The target was bacterioferritin from Actinomycetota.

Target sequence: MNGDPRIIEMLNESLTAELTAVNQYFIASKMADDWSYSKLAKEYYDESIDEMKHAETIIDRILFLDGVPNMQRLFPVEVGESLIEQFQLNYEMEKRAVLRYRAGSALCHEASDPGTRNLLEALLKSEEHHVDDAEAELANLDQIGEKLWLAKWV

Starting minibinder sequence: MSDHEIDDLLFGNTLDFFGRTLSRLRRMLEASGGRDPDVKRAIEQATRELANTVSQYLKRRARR

The predicted pose of the binder on its target:
Amino acid sequence: MNGDPRIIEMLNESLTAELTAVNQYFIASKMADDWSYSKLAKEYYDESIDEMKHAETIIDRILFLDGVPNMQRLFPVEVGESLIEQFQLNYEMEKRAVLRYRAGSALCHEASDPGTRNLLEALLKSEEHHVDDAEAELANLDQIGEKLWLAKWV
Amino acid sequence: MSDHEIDDLLFGNTLDFFGRTLSRLRRMLEASGGRDPDVKRAIEQATRELANTVSQYLKRRARR
Repeated sequence: MNGDPRIIEMLNESLTAELTAVNQYFIASKMADDWSYSKLAKEYYDESIDEMKHAETIIDRILFLDGVPNMQRLFPVEVGESLIEQFQLNYEMEKRAVLRYRAGSALCHEASDPGTRNLLEALLKSEEHHVDDAEAELANLDQIGEKLWLAKWV
Repeated sequence: MSDHEIDDLLFGNTLDFFGRTLSRLRRMLEASGGRDPDVKRAIEQATRELANTVSQYLKRRARR
């Protein structure tokens, strides 16, 4: 089906963002594992896999719209100097994803593409859940301090 | 983690993703009897992108 070029472009930018998230969570998992925080490493690995599933969903939609997915491009993958910094960087990335999917949903409405809008709104709901979880963890970190917060992830 | 270790991890993960995506695209093409021109174009572009990714990585590694 010949899709609106604006929608295909937005989906390809979302694909770039998802592939960036895949890599950032993958590296975060390796960092946590290197420091023997096995539970945090598992959480980040699972997040990387979830972002991979998001990327595959976006690729399928681009192909349905007769677009070509761009898989080479990444935004900067952000790697911090500590596990706390990395958690904060990942939180900021999740917030950008929420904003991206909100804007994409609005474009789909303007372009009369409810199929793509429904897909993006499902992804948006997933990202909003992750943001809510991250904010709860950051509030807990503030209340109990770094050492106790990290200890729960061993 | 050094910048070189990060670059190597990104390259490896990117190769894995290209492999999975190309396998998915090949299955889609086979399901269409080899006749979906959009899937064929996606495979061709992904192959070029993979070649570029490998070439750029090898150039960066040679500078180490």

All structures and effects on binding were computed with a model, not measured.

## Step 1: F18Y

F18, in the binder's first helix, rested against target M71. With tyrosine there, the design ranked far lower than the starting sequence, and the model could not place it reliably on the target. The added hydroxyl may have been hard to accommodate beside the nonpolar methionine.

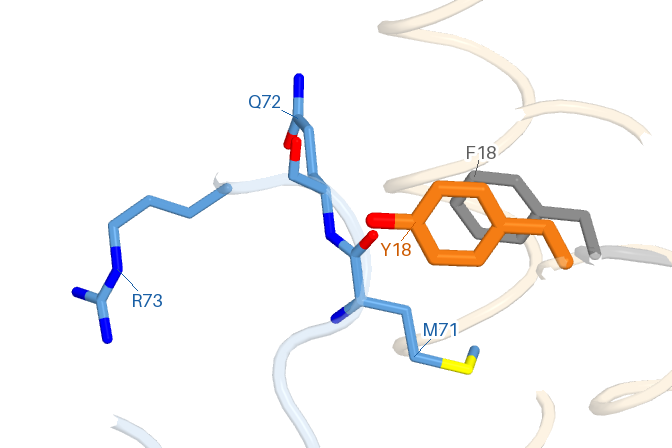
F18Y overlaid on the starting pose near target M71, Q72 and R73, with the old side chain gray, the new one orange and target residues blue. Throughout, dashed lines are the polar contacts of just the one model drawn; the text counts only contacts that most of the models share.

## Step 2: N52D

N52, in the binder's second helix, only grazed target Q72. The aspartate variant was expected to be a much stronger binder and became the parent sequence, the base for further mutations. D52 lay against Q72 and hydrogen-bonded to it, probably because a carboxylate is a good acceptor for a glutamine amide.

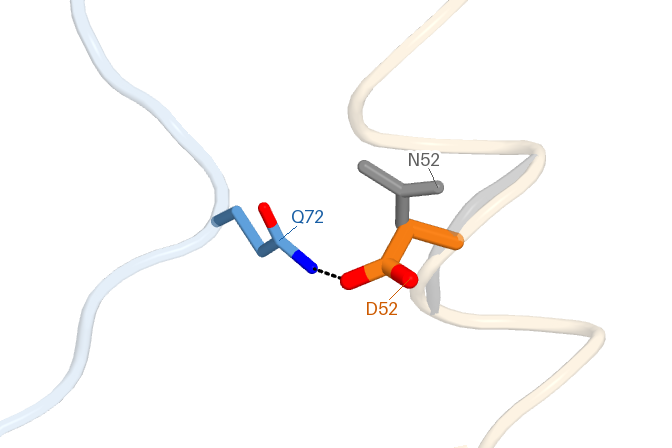
N52D beside target Q72.

## Step 3: F18Y

With D52 in place, binder F18 touched both M71 and Q72 of the target. Tyrosine ranked far lower in this background too, with no dependable binding mode. The two results suggest that this site tolerates extra length or polarity poorly.

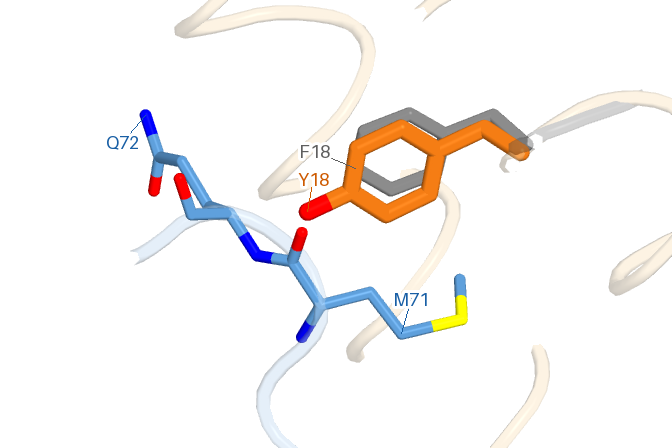
F18Y superimposed on the parent's pose, with target M71 and Q72.

## Step 4: F17H

Binder F17, in the first helix, sat among target L19, M52, I59 and M71. Histidine was expected to make a much weaker binder, and its placement was uncertain. A smaller, more polar ring presumably matched this hydrophobic patch poorly.

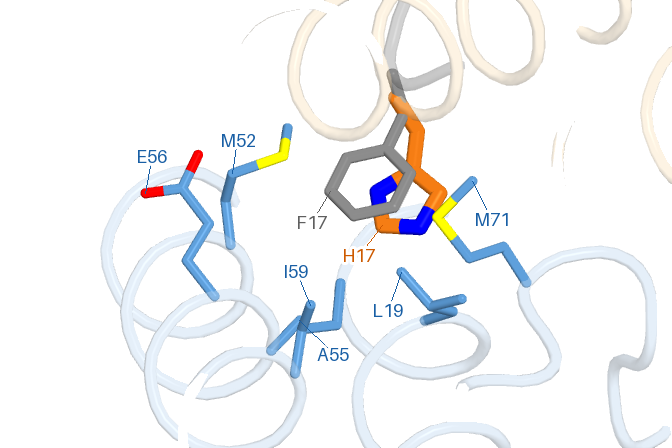
F17H overlaid on the parent's pose among target L19, M52, A55, E56, I59 and M71.

## Step 5: L9E

L9, earlier in the same binder helix, contacted target F26, I27 and K30. The mutation sent the design far down the ranking, and no convincing complex emerged. Glutamate could in principle pair with K30, but putting a charge against F26 and I27 likely cost more.

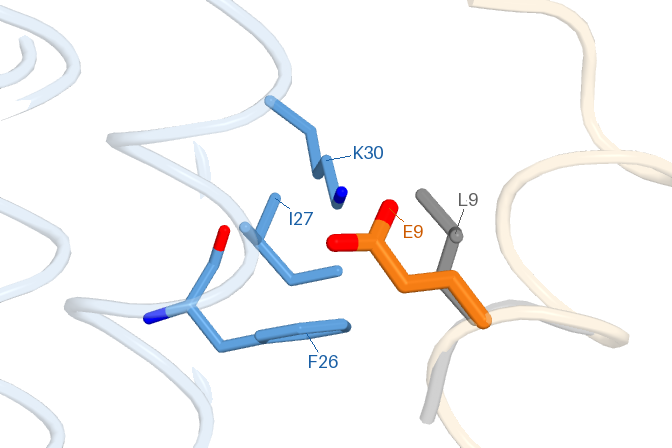
L9E set on the parent's pose, facing target F26, I27 and K30.

## Step 6: D38A

D38, in the binder's second helix, lay against target D66, bringing like charges together. The alanine variant ranked higher and became the parent sequence, keeping N52D. A38 only brushed target L63 and D66, while binder R41 gained a hydrogen bond to the D66 backbone and contact with target V68. Relief of repulsion probably helped, as may the new R41 contacts.

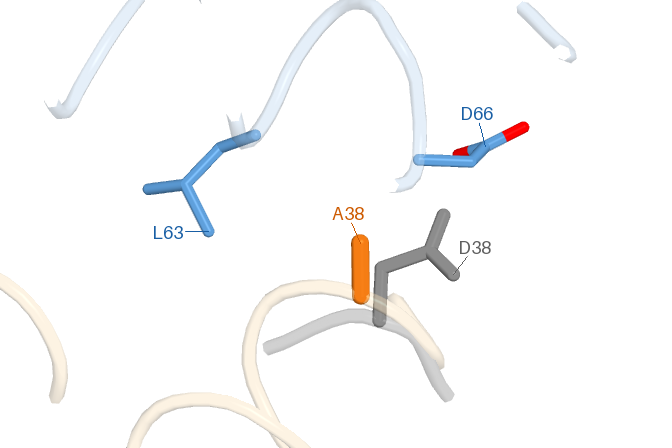
D38A near target L63 and D66.

## Step 7: R24K

R24, in the binder's first helix, leaned on target E56 and formed a salt bridge with target D60. Lysine was expected to give a much weaker binder. It kept the salt bridge but lost E56. Binder R20, R41 and A42 also lost packing, and binder D36 came near the like-charged target D66. Positive charge alone seemed insufficient without arginine's reach and flat guanidinium group.

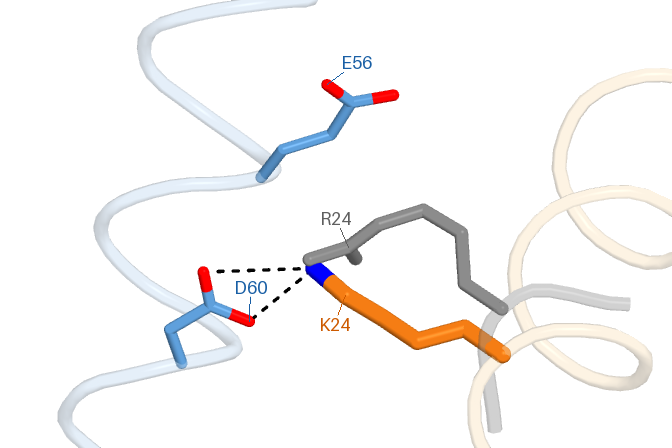
R24K with target E56 and D60.

## Step 8: F17E

Glutamate replaced binder F17, the ring covering target L19, M52, I59 and M71. This variant ranked far below the parent sequence and could not be positioned with confidence. Burying a carboxylate among those nonpolar side chains would probably carry a heavy desolvation cost.

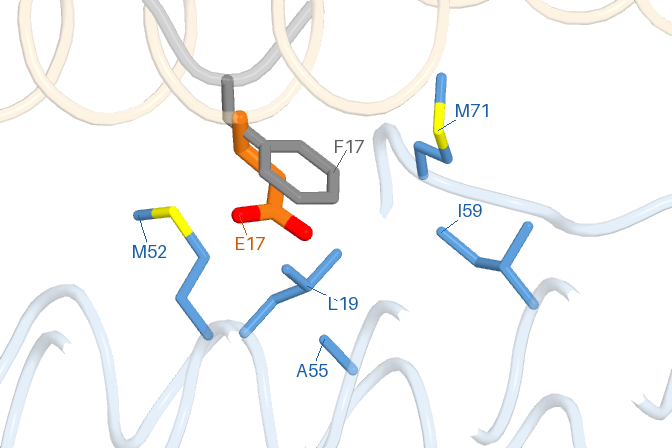
F17E superimposed on the parent's pose among target L19, M52, A55, I59 and M71.

## Step 9: A42I

A42, in the binder's second helix, was tucked against target P69. Isoleucine ranked far lower, leaving the binding geometry unresolved. There may have been too little room against this target loop for a larger, branched side chain, and isoleucine also favors helices less than alanine does.

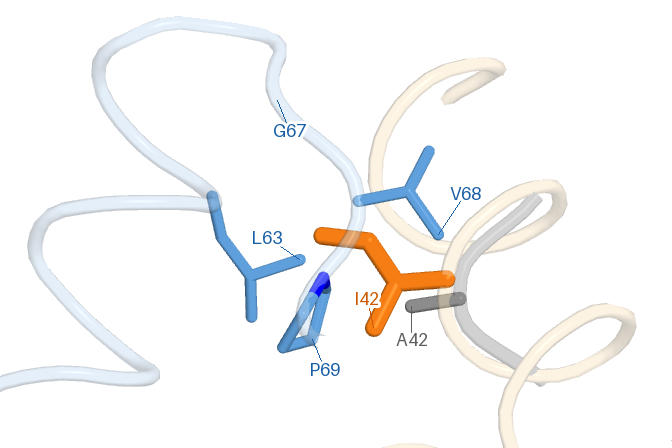
A42I overlaid on the parent's pose beside target L63, G67, V68 and P69.

## Step 10: T14N

T14, in the binder's first helix, made only glancing contact with target N23. The asparagine variant was expected to be a weaker binder. N14 hydrogen-bonded to target Q72, which binder L50 now touched as well. However, binder F17 lost target I59, and binder F18 lost target M71 and Q72. The new hydrogen bond apparently did not repay the disturbed aromatic packing.

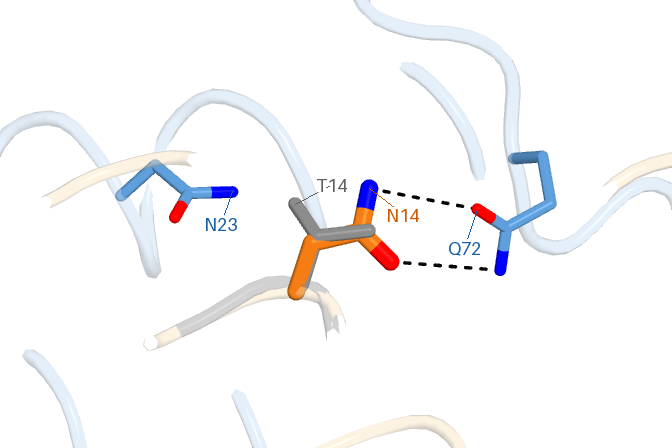
T14N with target N23 and Q72.

## Step 11: L10Y

Binder L10, in the first helix, nestled against target N23, I27 and V77. Tyrosine placed the design far lower in the ranking. It touched the same residues, while binder L25 gained target L63 and binder F18 lost target Q72. These small shifts do not explain so large a drop, though the bulkier ring may have fitted less well.

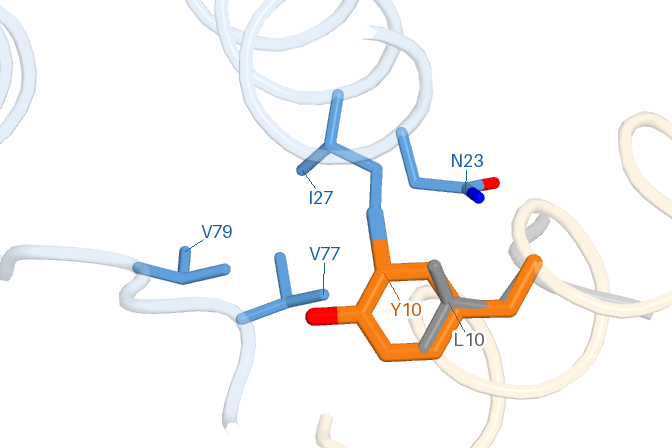
L10Y near target N23, I27, V77 and V79.

## Step 12: F17N

This step put asparagine where binder F17 met target L19, M52, I59 and M71. A much weaker binder was expected, and the model found no trustworthy arrangement. Like histidine and glutamate, asparagine is smaller and more polar than phenylalanine, so all three results point to a need for hydrophobic bulk.

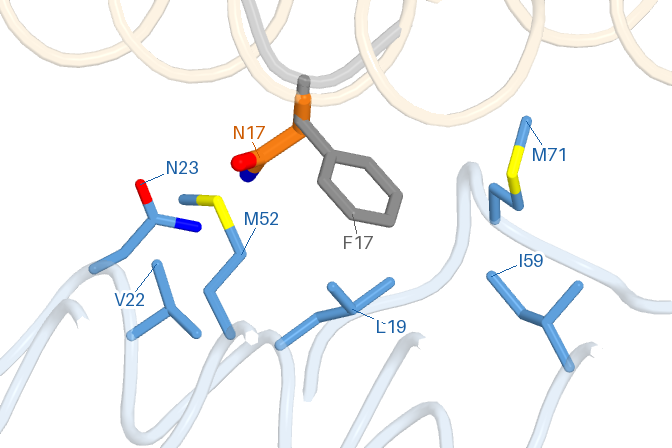
F17N set on the parent's pose among target L19, V22, N23, M52, I59 and M71.

## Step 13: E49Q

E49, in the binder's second helix, touched target N70 and Q72 and hydrogen-bonded to the target backbone at M71 and Q72. Glutamine ranked lower. Q49 still touched Q72, but its backbone bonds went to P69 and M71. Binder F18 lost target Q72, and binder R41 lost target D66 and V68. Exchanging an acceptor oxygen for a donor group plausibly changed how the helix met this loop.

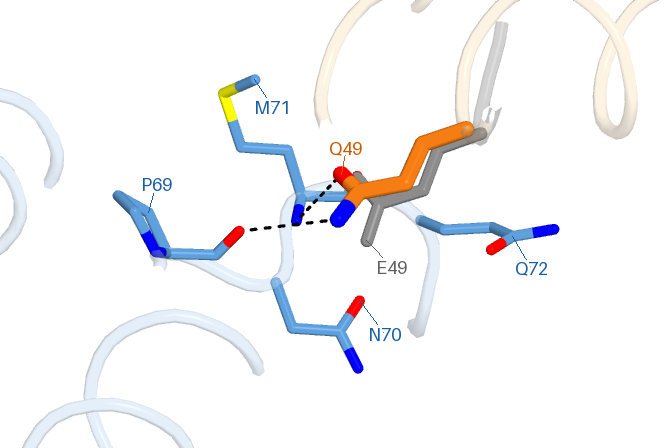
E49Q alongside target P69, N70, M71 and Q72.

## Step 14: R41K

Binder R41, in the second helix, hydrogen-bonded to the backbone of target D66 and lay against target V68. Lysine ranked about level with the parent sequence, which was retained. K41 merely skimmed V68, and packing was lost between binder R20 and target M52, and between binder D52 and target Q72. The R41 contacts thus looked dispensable, favoring charge relief as the explanation for D38A.

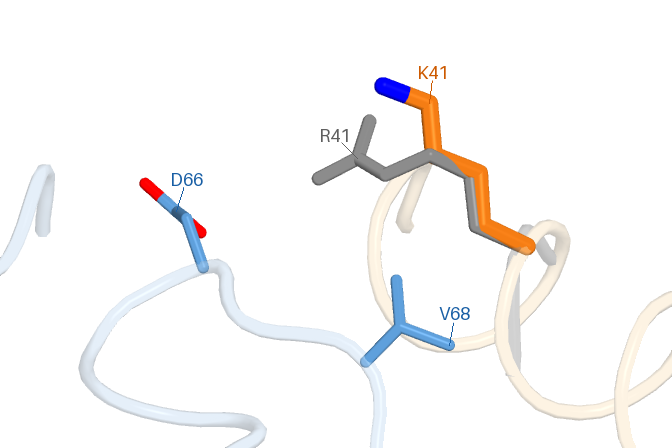
R41K near target D66 and V68.

## Step 15: N13Y

N13, in the binder's first helix, hydrogen-bonded to target N23 and touched target F26. With tyrosine, the design was expected to be a far weaker binder and had no well-defined position on the target. The large ring probably crowded a site suited to a short amide and gave up its hydrogen bond.

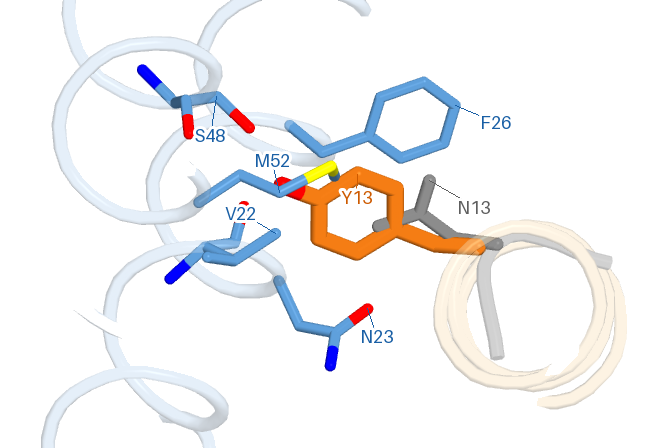
N13Y overlaid on the parent's pose with target V22, N23, F26, S48 and M52.

## Step 16: R20L

R20, also in the binder's first helix, rested on target M52. The leucine variant ranked far lower. L20 hardly reached M52, while binder F18 lost target Q72 and binder R24 lost target E56. Although leucine suits methionine chemically, arginine's length, and perhaps its charge near E56, seemed to matter more.

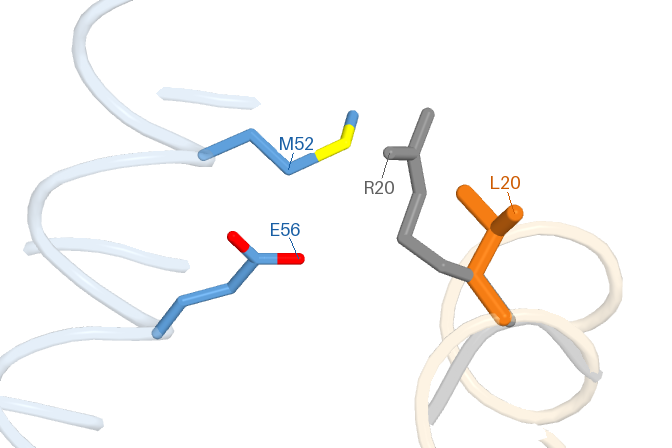
R20L beside target M52 and E56.

## The final design and what the target favors

The best design carried N52D and D38A and ranked far higher than the start.

Final sequence: MSDHEIDDLLFGNTLDFFGRTLSRLRRMLEASGGRDPAVKRAIEQATRELADTVSQYLKRRARR

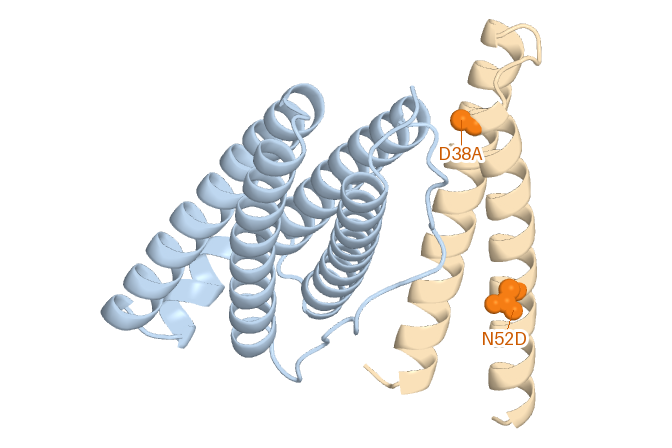
The whole final complex, with the target pale blue, the binder pale orange and the side chains from D38A and N52D as orange spheres.

On the binder's first helix, the predictions favored well-fitted hydrophobic side chains: F17 on the target patch of L19, M52, I59 and M71, F18 against target M71 and Q72, and L9 and L10 around target I27. They also preferred a compact N13 bonded to target N23, threonine over asparagine at position 14, and long arginines at 20 and 24 to reach target M52, E56 and D60.

On the second helix, they favored carboxylates at binder positions 49 and 52 for hydrogen bonding to the target loop around M71 and Q72. Small, neutral alanine suited positions 38 and 42, while position 41 accepted either arginine or lysine.

The predictions argued against an acid next to target D66, polar replacements at binder positions 9 and 17, and extra bulk at 10, 13, 18 and 42. A new hydrogen bond was favored when it left the existing aromatic packing intact.